# Single substitutions in a minibinder against glutaredoxin

The binder covers a surface of glutaredoxin formed by two helices and their adjoining loops. One helix runs into a loop bearing threonine, lysine and asparagine. The other mixes aliphatic side chains with amides and a lysine, so the site has both polar and nonpolar character.

Target sequence: MIYKLSKDNCPYCNQLEGYLKTKNMQKYNKHIVSVHKEKDPEKYNELVEKGNVLSLPVLMREDGTVLTTGFNIQQINLMLKREFGE

Starting minibinder, 92 residues: SKDEAYAEEIVDDIVDLAELEKMSVAQAFEILKGIVASAIKEGNLRTAFYYVKLFEEKMSGEKGFASVKKKLKEMMAEVKRAMKAAEVPEHQ

In silico complex, binder last:
Amino acid sequence: MIYKLSKDNCPYCNQLEGYLKTKNMQKYNKHIVSVHKEKDPEKYNELVEKGNVLSLPVLMREDGTVLTTGFNIQQINLMLKREFGE
Amino acid sequence: SKDEAYAEEIVDDIVDLAELEKMSVAQAFEILKGIVASAIKEGNLRTAFYYVKLFEEKMSGEKGFASVKKKLKEMMAEVKRAMKAAEVPEHQ
Repeated sequence: MIYKLSKDNCPYCNQLEGYLKTKNMQKYNKHIVSVHKEKDPEKYNELVEKGNVLSLPVLMREDGTVLTTGFNIQQINLMLKREFGE
Repeated sequence: SKDEAYAEEIVDDIVDLAELEKMSVAQAFEILKGIVASAIKEGNLRTAFYYVKLFEEKMSGEKGFASVKKKLKEMMAEVKRAMKAAEVPEHQ
């Protein structure tokens, strides 16, 4: 289980959301909990502090380990395959 | 090959994303530029070669492809120069 941090008016956040809907990536959605700054600011701020998050979007573990920052298809594909083995 | 199979998965994701988000070919090309640049920087030159080759193959029939055709040719030339300099053949 990992978290996806996002906010409004974030083009890279929109690209990540779209990428996770693609045929090869949609299988990972069951492992991802979305945390949106405007919808859940308490959980968002907690995770931002834990991960020292400086830019969005982020894929991260509950313990503060950041897996990816921003939007790079290669990195996102690689890190999700490593994390969940699919 | 292993490099080609991997590159095809990633390029198929770009094509799928472009369809889902109704991207122009030019917008999809900007995503390609990022992954090719990353692959070259990391020394994954065969992967970069296949990204460019497969993008052309899969997108050449799409509306607006003419707008990126010259840039794509230039990108392939850059990849081939890097491969030659590193003594990496285009096959295998």

All structures and binding outcomes described here are computational predictions, not measurements.

In the starting design, binder helix 1 supplies most of the interface. Binder D13, D16, L17 and L20 lie along the target stretch from G18 to N24, while binder E9 forms a salt bridge with target K81 and binder I10 rests against target I73 and N77. From binder helix 2, I31 and I35 meet target I73 and Q74, respectively. From binder helix 3, Y51 hydrogen-bonds to target Q74. Each variant is compared with the reference, the best design up to that point, which is initially the starting design.

(1) After Y6→R in helix 1, the binder is predicted to hold the target far more loosely than the reference does. The tyrosine only grazes target Q74 and N77, and with arginine the binder has no reliable placement. The substitution trades an aromatic ring for a flexible cation beside the target helix that carries K81. Loss of the ring or charge repulsion could be responsible, although the sparse original contacts do not settle the matter. Y6 is retained.

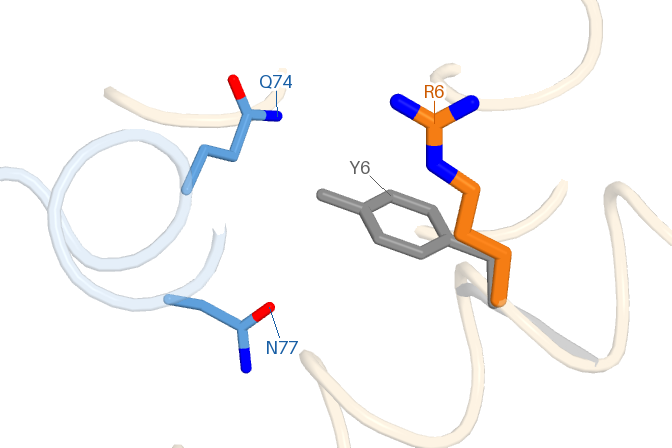
Y6→R overlaid on the reference pose, with the old side chain in gray, the new one in orange, and target Q74 and N77 in blue. Dashes in these pictures mark polar contacts in a single prediction; the discussion ignores those that don't recur across predictions.

(2) If the binder acquires D16→L in helix 1, the complex is expected to be much less stable. The aspartate lies against target T22 and hydrogen-bonds to the backbone of target K23, whereas the variant yields no trustworthy bound structure. Leucine branches much as aspartate does but cannot accept a hydrogen bond, so it probably leaves the loop backbone without a partner. The reference is unchanged.

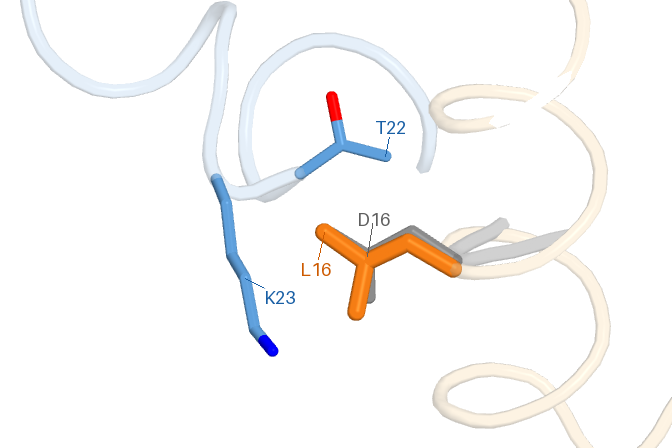
D16→L superimposed on the reference pose, beside target T22 and K23.

(3) Predicted binding after L20→F in helix 1 is sharply reduced. The leucine sits against target K21 and T22, where the target helix gives way to the loop. With phenylalanine, the binder's position becomes uncertain. Both side chains are hydrophobic, which suggests that the larger, rigid ring is the difficulty. L20 stays.

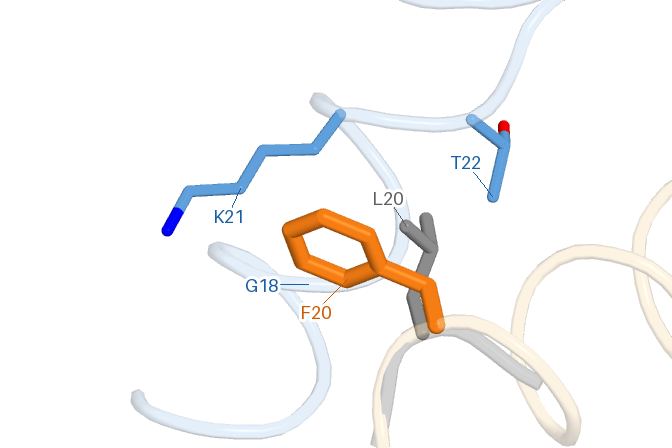
L20→F laid onto the reference pose, with target G18, K21 and T22.

(4) With D16→N, the modelled binder grips the target much more weakly than the reference does. No dependable complex emerges to show whether the contacts with target T22 and the K23 backbone survive. Asparagine is nearly the size of aspartate, but it is neutral and replaces one acceptor oxygen with a donor group. Polarity alone therefore seems insufficient here, and the carboxylate itself probably matters. The variant is set aside.

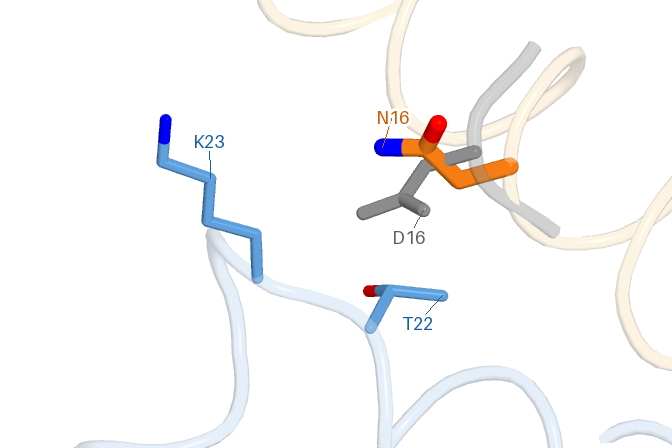
D16→N next to target loop residues T22 and K23.

(5) Given D13→Y in helix 1, the complex is computed to be far less stable. The aspartate nestles against target Y19 and N24 and hydrogen-bonds to both, while the tyrosine variant cannot be positioned with confidence. Position 13 lies midway along the contacting face of the helix, where a bulky ring may hold the two surfaces apart. D13 is kept.

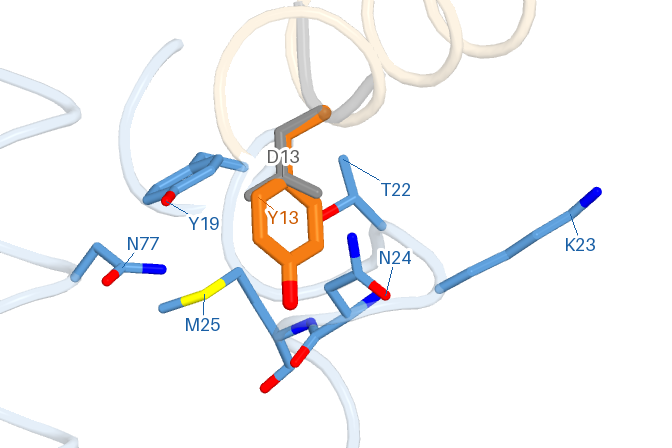
D13→Y overlaid on the reference pose, among target Y19, T22, K23, N24, M25 and N77.

(6) Binding after E21→L in helix 1 is predicted to improve. The glutamate makes only glancing contact with target G18, whereas the leucine settles against target Q15. Elsewhere, binder L17 gains contact with target Y19, and binder D13 loses its hydrogen bond to that tyrosine. A plausible reading is that an aliphatic side chain covers the methylene groups of Q15 without the cost of desolvating an unpaired charge. This variant becomes the reference.

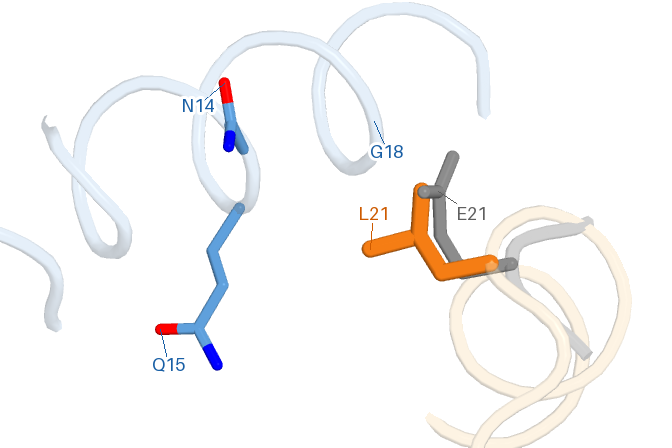
E21→L facing target N14, Q15 and G18.

(7) When D16→L is made in the new reference, the binder is expected to hold on far more loosely. The aspartate still touches target T22 and bonds to the K23 backbone, and replacing it again leaves no credible binding arrangement. The agreement with variant 2 suggests that the packing added by binder L21 cannot compensate for this polar contact. The substitution is not carried forward.

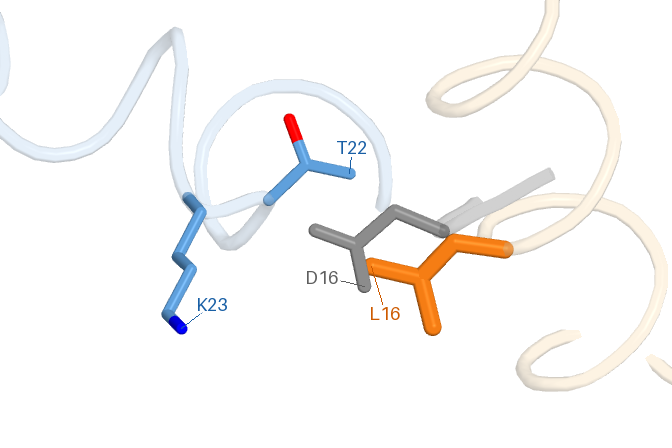
D16→L in the L21 background, with target T22 and K23.

(8) Should the binder take on D13→W, the modelled complex is much less stable. In the reference, the aspartate contacts target Y19 and N24 and hydrogen-bonds to N24. The tryptophan variant finds no well-defined position on the target. As with tyrosine, the likely cause is a large ring in a space suited to a short polar group, although the lost charge may also contribute. The reference stands.

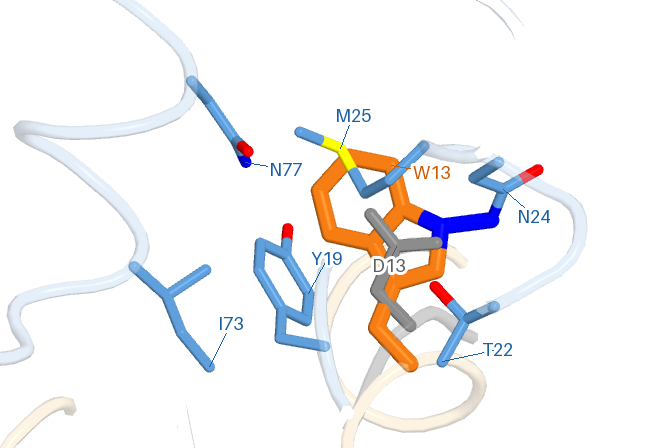
D13→W with target Y19, T22, N24, M25, I73 and N77.

(9) Computed binding after E9→N in helix 1 is reduced. The glutamate forms a salt bridge with target K81, leans on target N24 and makes a backbone hydrogen bond to it. Asparagine keeps only the backbone bond, presumably because it is too short for the packing and has no charge to offer the lysine. Binder D13 regains its hydrogen bond to target Y19, but this does not offset the loss. E9 is retained.

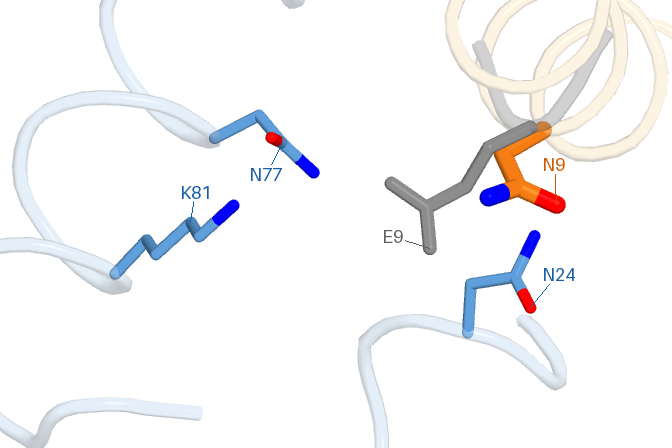
E9→N near target N24, N77 and K81.

(10) After L21→H, the binder's predicted hold on the target is far looser than that of the reference. The leucine lies against target Q15, and the histidine variant gives no reliable structure from which to read contacts. A flat, polar imidazole is probably a poor replacement for an aliphatic surface at this end of the interface. L21 remains.

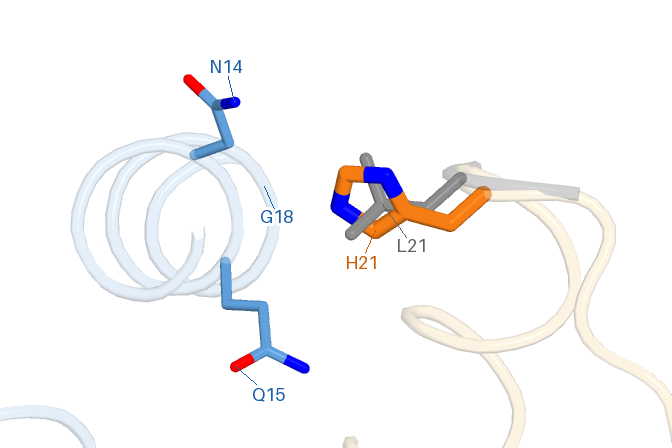
L21→H opposite target N14, Q15 and G18.

(11) Assuming the binder acquires L21→F, the complex is expected to lose much of its stability. The leucine's contact with target Q15 again gives way to an uncertain binding mode. Phenylalanine is strongly nonpolar, so hydrophobicity alone does not appear to satisfy this position. Together with histidine, it points to a poor fit between rings and this part of the target helix. The reference is unchanged.

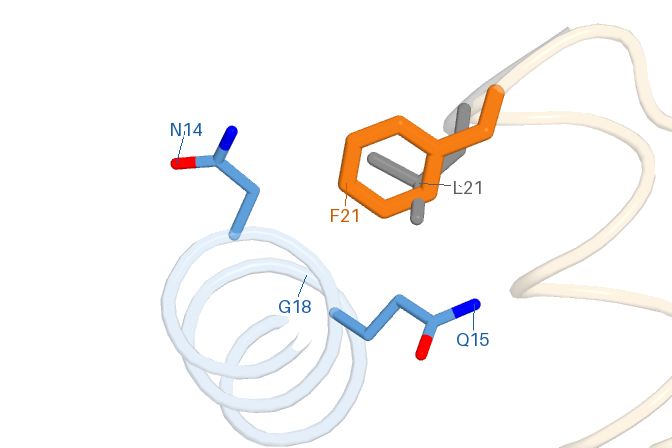
L21→F alongside target N14, Q15 and G18.

(12) Binding after L20→K is predicted to fall steeply. The leucine covers part of target K21 and T22, whereas the lysine variant cannot be placed convincingly. The substitution puts a positive charge close to target K21 and K23 and removes a branched hydrophobic group, and either effect could be at work. L20 is kept.

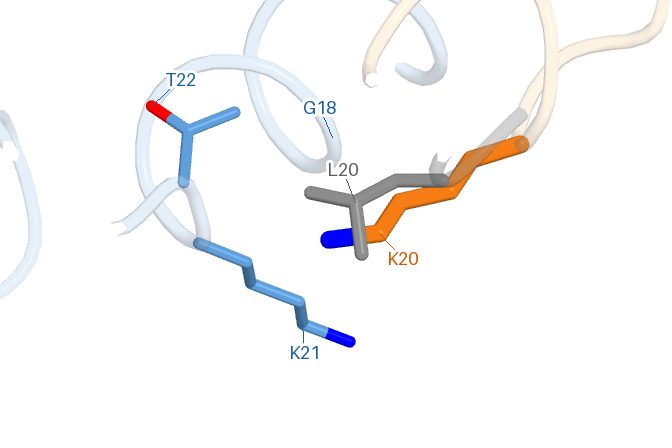
L20→K with target G18, K21 and T22.

(13) With L20→N, the modelled binder holds the target more loosely than the reference does. The leucine's packing against target K21 and T22 dwindles to faint contact with those residues and G18. The penalty is milder than for phenylalanine or lysine, perhaps because a small neutral amide is accommodated but contributes little. All three results are consistent with a preference for a medium-sized aliphatic side chain, and leucine stays.

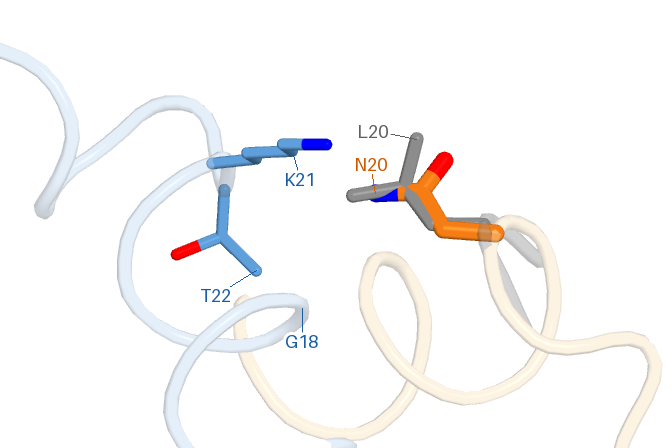
L20→N beside target G18, K21 and T22.

(14) If the binder carries D13→T, the complex is computed to be less stable. Threonine preserves the hydrogen bond to target N24 and the contact with target Y19, but its remaining packing shifts from N24 to T22. Farther away, binder I10 loses contact with target N77, binder I31 parts from target I73, and binder S38 loses a hydrogen bond to target N72, while binder I35 gains contact with I73. These scattered changes suggest that a small polar residue fits but seats the binder somewhat differently. D13 is retained.

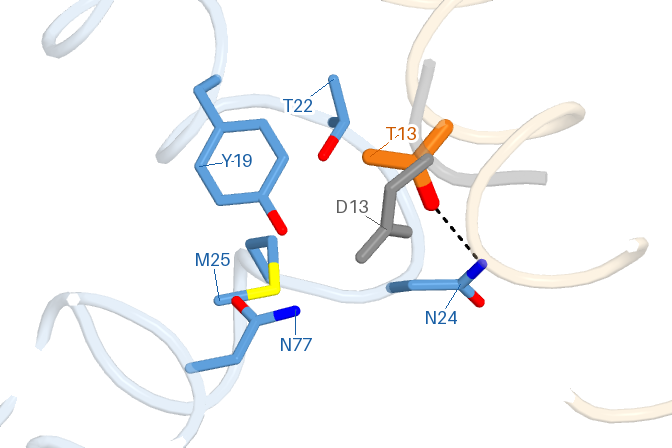
D13→T among target Y19, T22, N24, M25 and N77.

(15) Predicted binding after D16→E is greatly improved. Glutamate keeps the contact with target T22 and the hydrogen bond to the K23 backbone, and it now also lies against K23. Hydrogen bonds are added between binder E9 and target N24 and between binder D13 and target Y19. Unlike leucine and asparagine, glutamate preserves the carboxylate, and its extra methylene probably lets that group reach the loop more comfortably. This variant, with E16 and L21, becomes the reference.

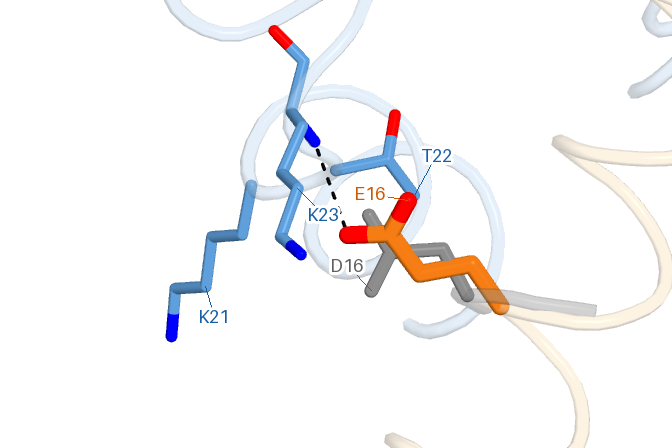
D16→E next to target K21, T22 and K23.

(16) After Y51→A in helix 3, the binder is expected to grip the target far less tightly than the reference does. The tyrosine both hydrogen-bonds to target Q74 and rests against it, while alanine makes no persistent contact with the target. Binder I10 also moves from target I73 and N77 to Q74, and binder I35 picks up I73. The long phenolic side chain appears to bridge a gap that a methyl group cannot, and it may steady the nearby packing. Y51 stays.

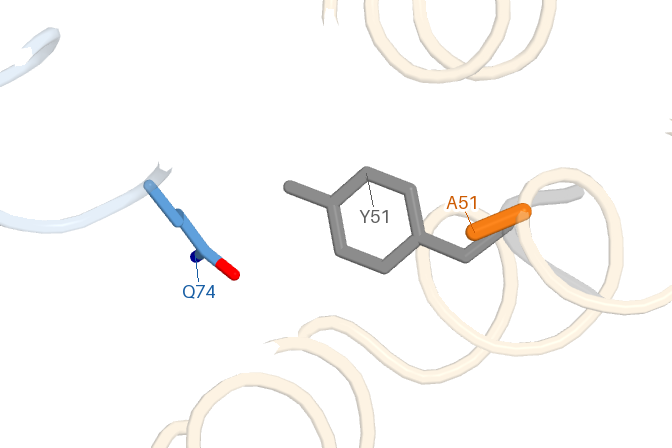
Y51→A with target Q74.

(17) With L21→I in the binder, the complex is predicted to be about as stable as before. Isoleucine meets target Q15 as leucine does. The hydrogen bond from binder D13 to target Y19 and the packing of binder Y51 against target Q74 both drop out, with no evident net cost. Position 21 thus seems to accept either branching pattern in an aliphatic side chain of this size. The reference keeps leucine.

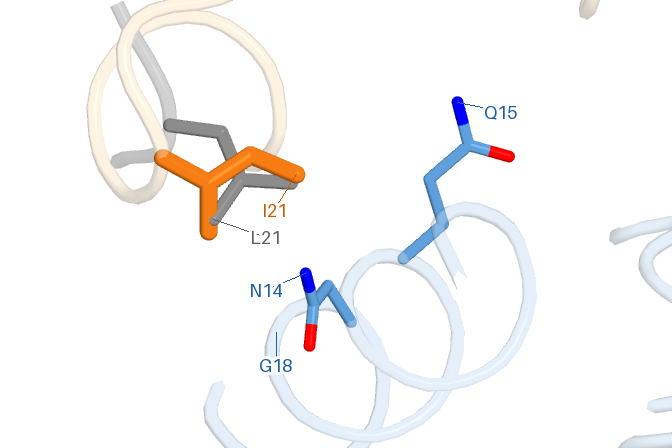
L21→I facing target N14, Q15 and G18.

(18) Modelled binding after Y6→F is much stronger. Where tyrosine only brushes target Q74 and N77, phenylalanine packs against Q74 and L78. The side chains differ by a single hydroxyl, and its removal probably lets the ring settle onto nonpolar surface without burying a polar group. That reading also fits the poor result with arginine. Binder D13 loses its hydrogen bond to target Y19, a contact that comes and goes across the series without tracking the outcome. The substitution is carried forward.

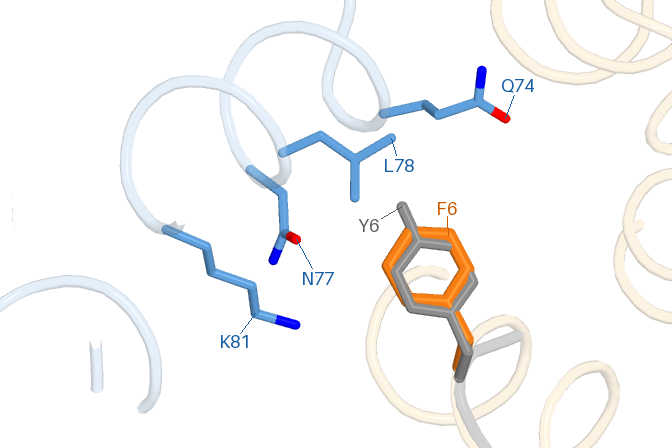
Y6→F near target Q74, N77, L78 and K81.

The best design overall is variant 18, which combines Y6→F, D16→E and E21→L. It is predicted to bind far better than the starting design, and its interface is modelled with confidence.

Final sequence: SKDEAFAEEIVDDIVELAELLKMSVAQAFEILKGIVASAIKEGNLRTAFYYVKLFEEKMSGEKGFASVKKKLKEMMAEVKRAMKAAEVPEHQ

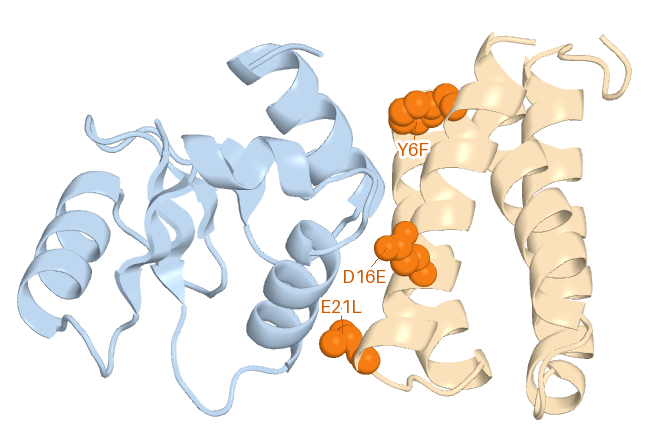
The whole final complex, with the target in pale blue, the binder in pale orange, and the substituted side chains F6, E16 and L21 as orange spheres.

Against this surface, the predictions favor a binder whose helix 1 presents acidic side chains between hydrophobic ends. Binder E9 supplies the length and charge to pair with target K81. Position 13 does best with a short aspartate against target Y19 and N24. Position 16 appears to need a carboxylate at the backbone of target K23, and glutamate serves much better than aspartate.

At one end of that helix, the predictions favor phenylalanine at position 6, against target Q74 and L78. At the other, they favor leucine at position 20, against target T22, and leucine or isoleucine at position 21, against target Q15. Binder Y51 provides important support from helix 3 through target Q74. In the final model, binder I10, L17, I31 and I35 also pack around target Y19, F71, I73 and their neighbors, binder G34 and S38 hydrogen-bond to target N72, and binder E42 does so to Q74. These positions are not varied, so their preferences remain untested.

The predictions argue against aromatic rings at binder positions 13, 20 and 21, positive charge at 6 and 20, neutral replacements for the acids at 9, 13 and 16, a small amide at 20, and truncation of Y51. The largest predicted gains come from small adjustments of fit: one more methylene at position 16 and one less hydroxyl at position 6.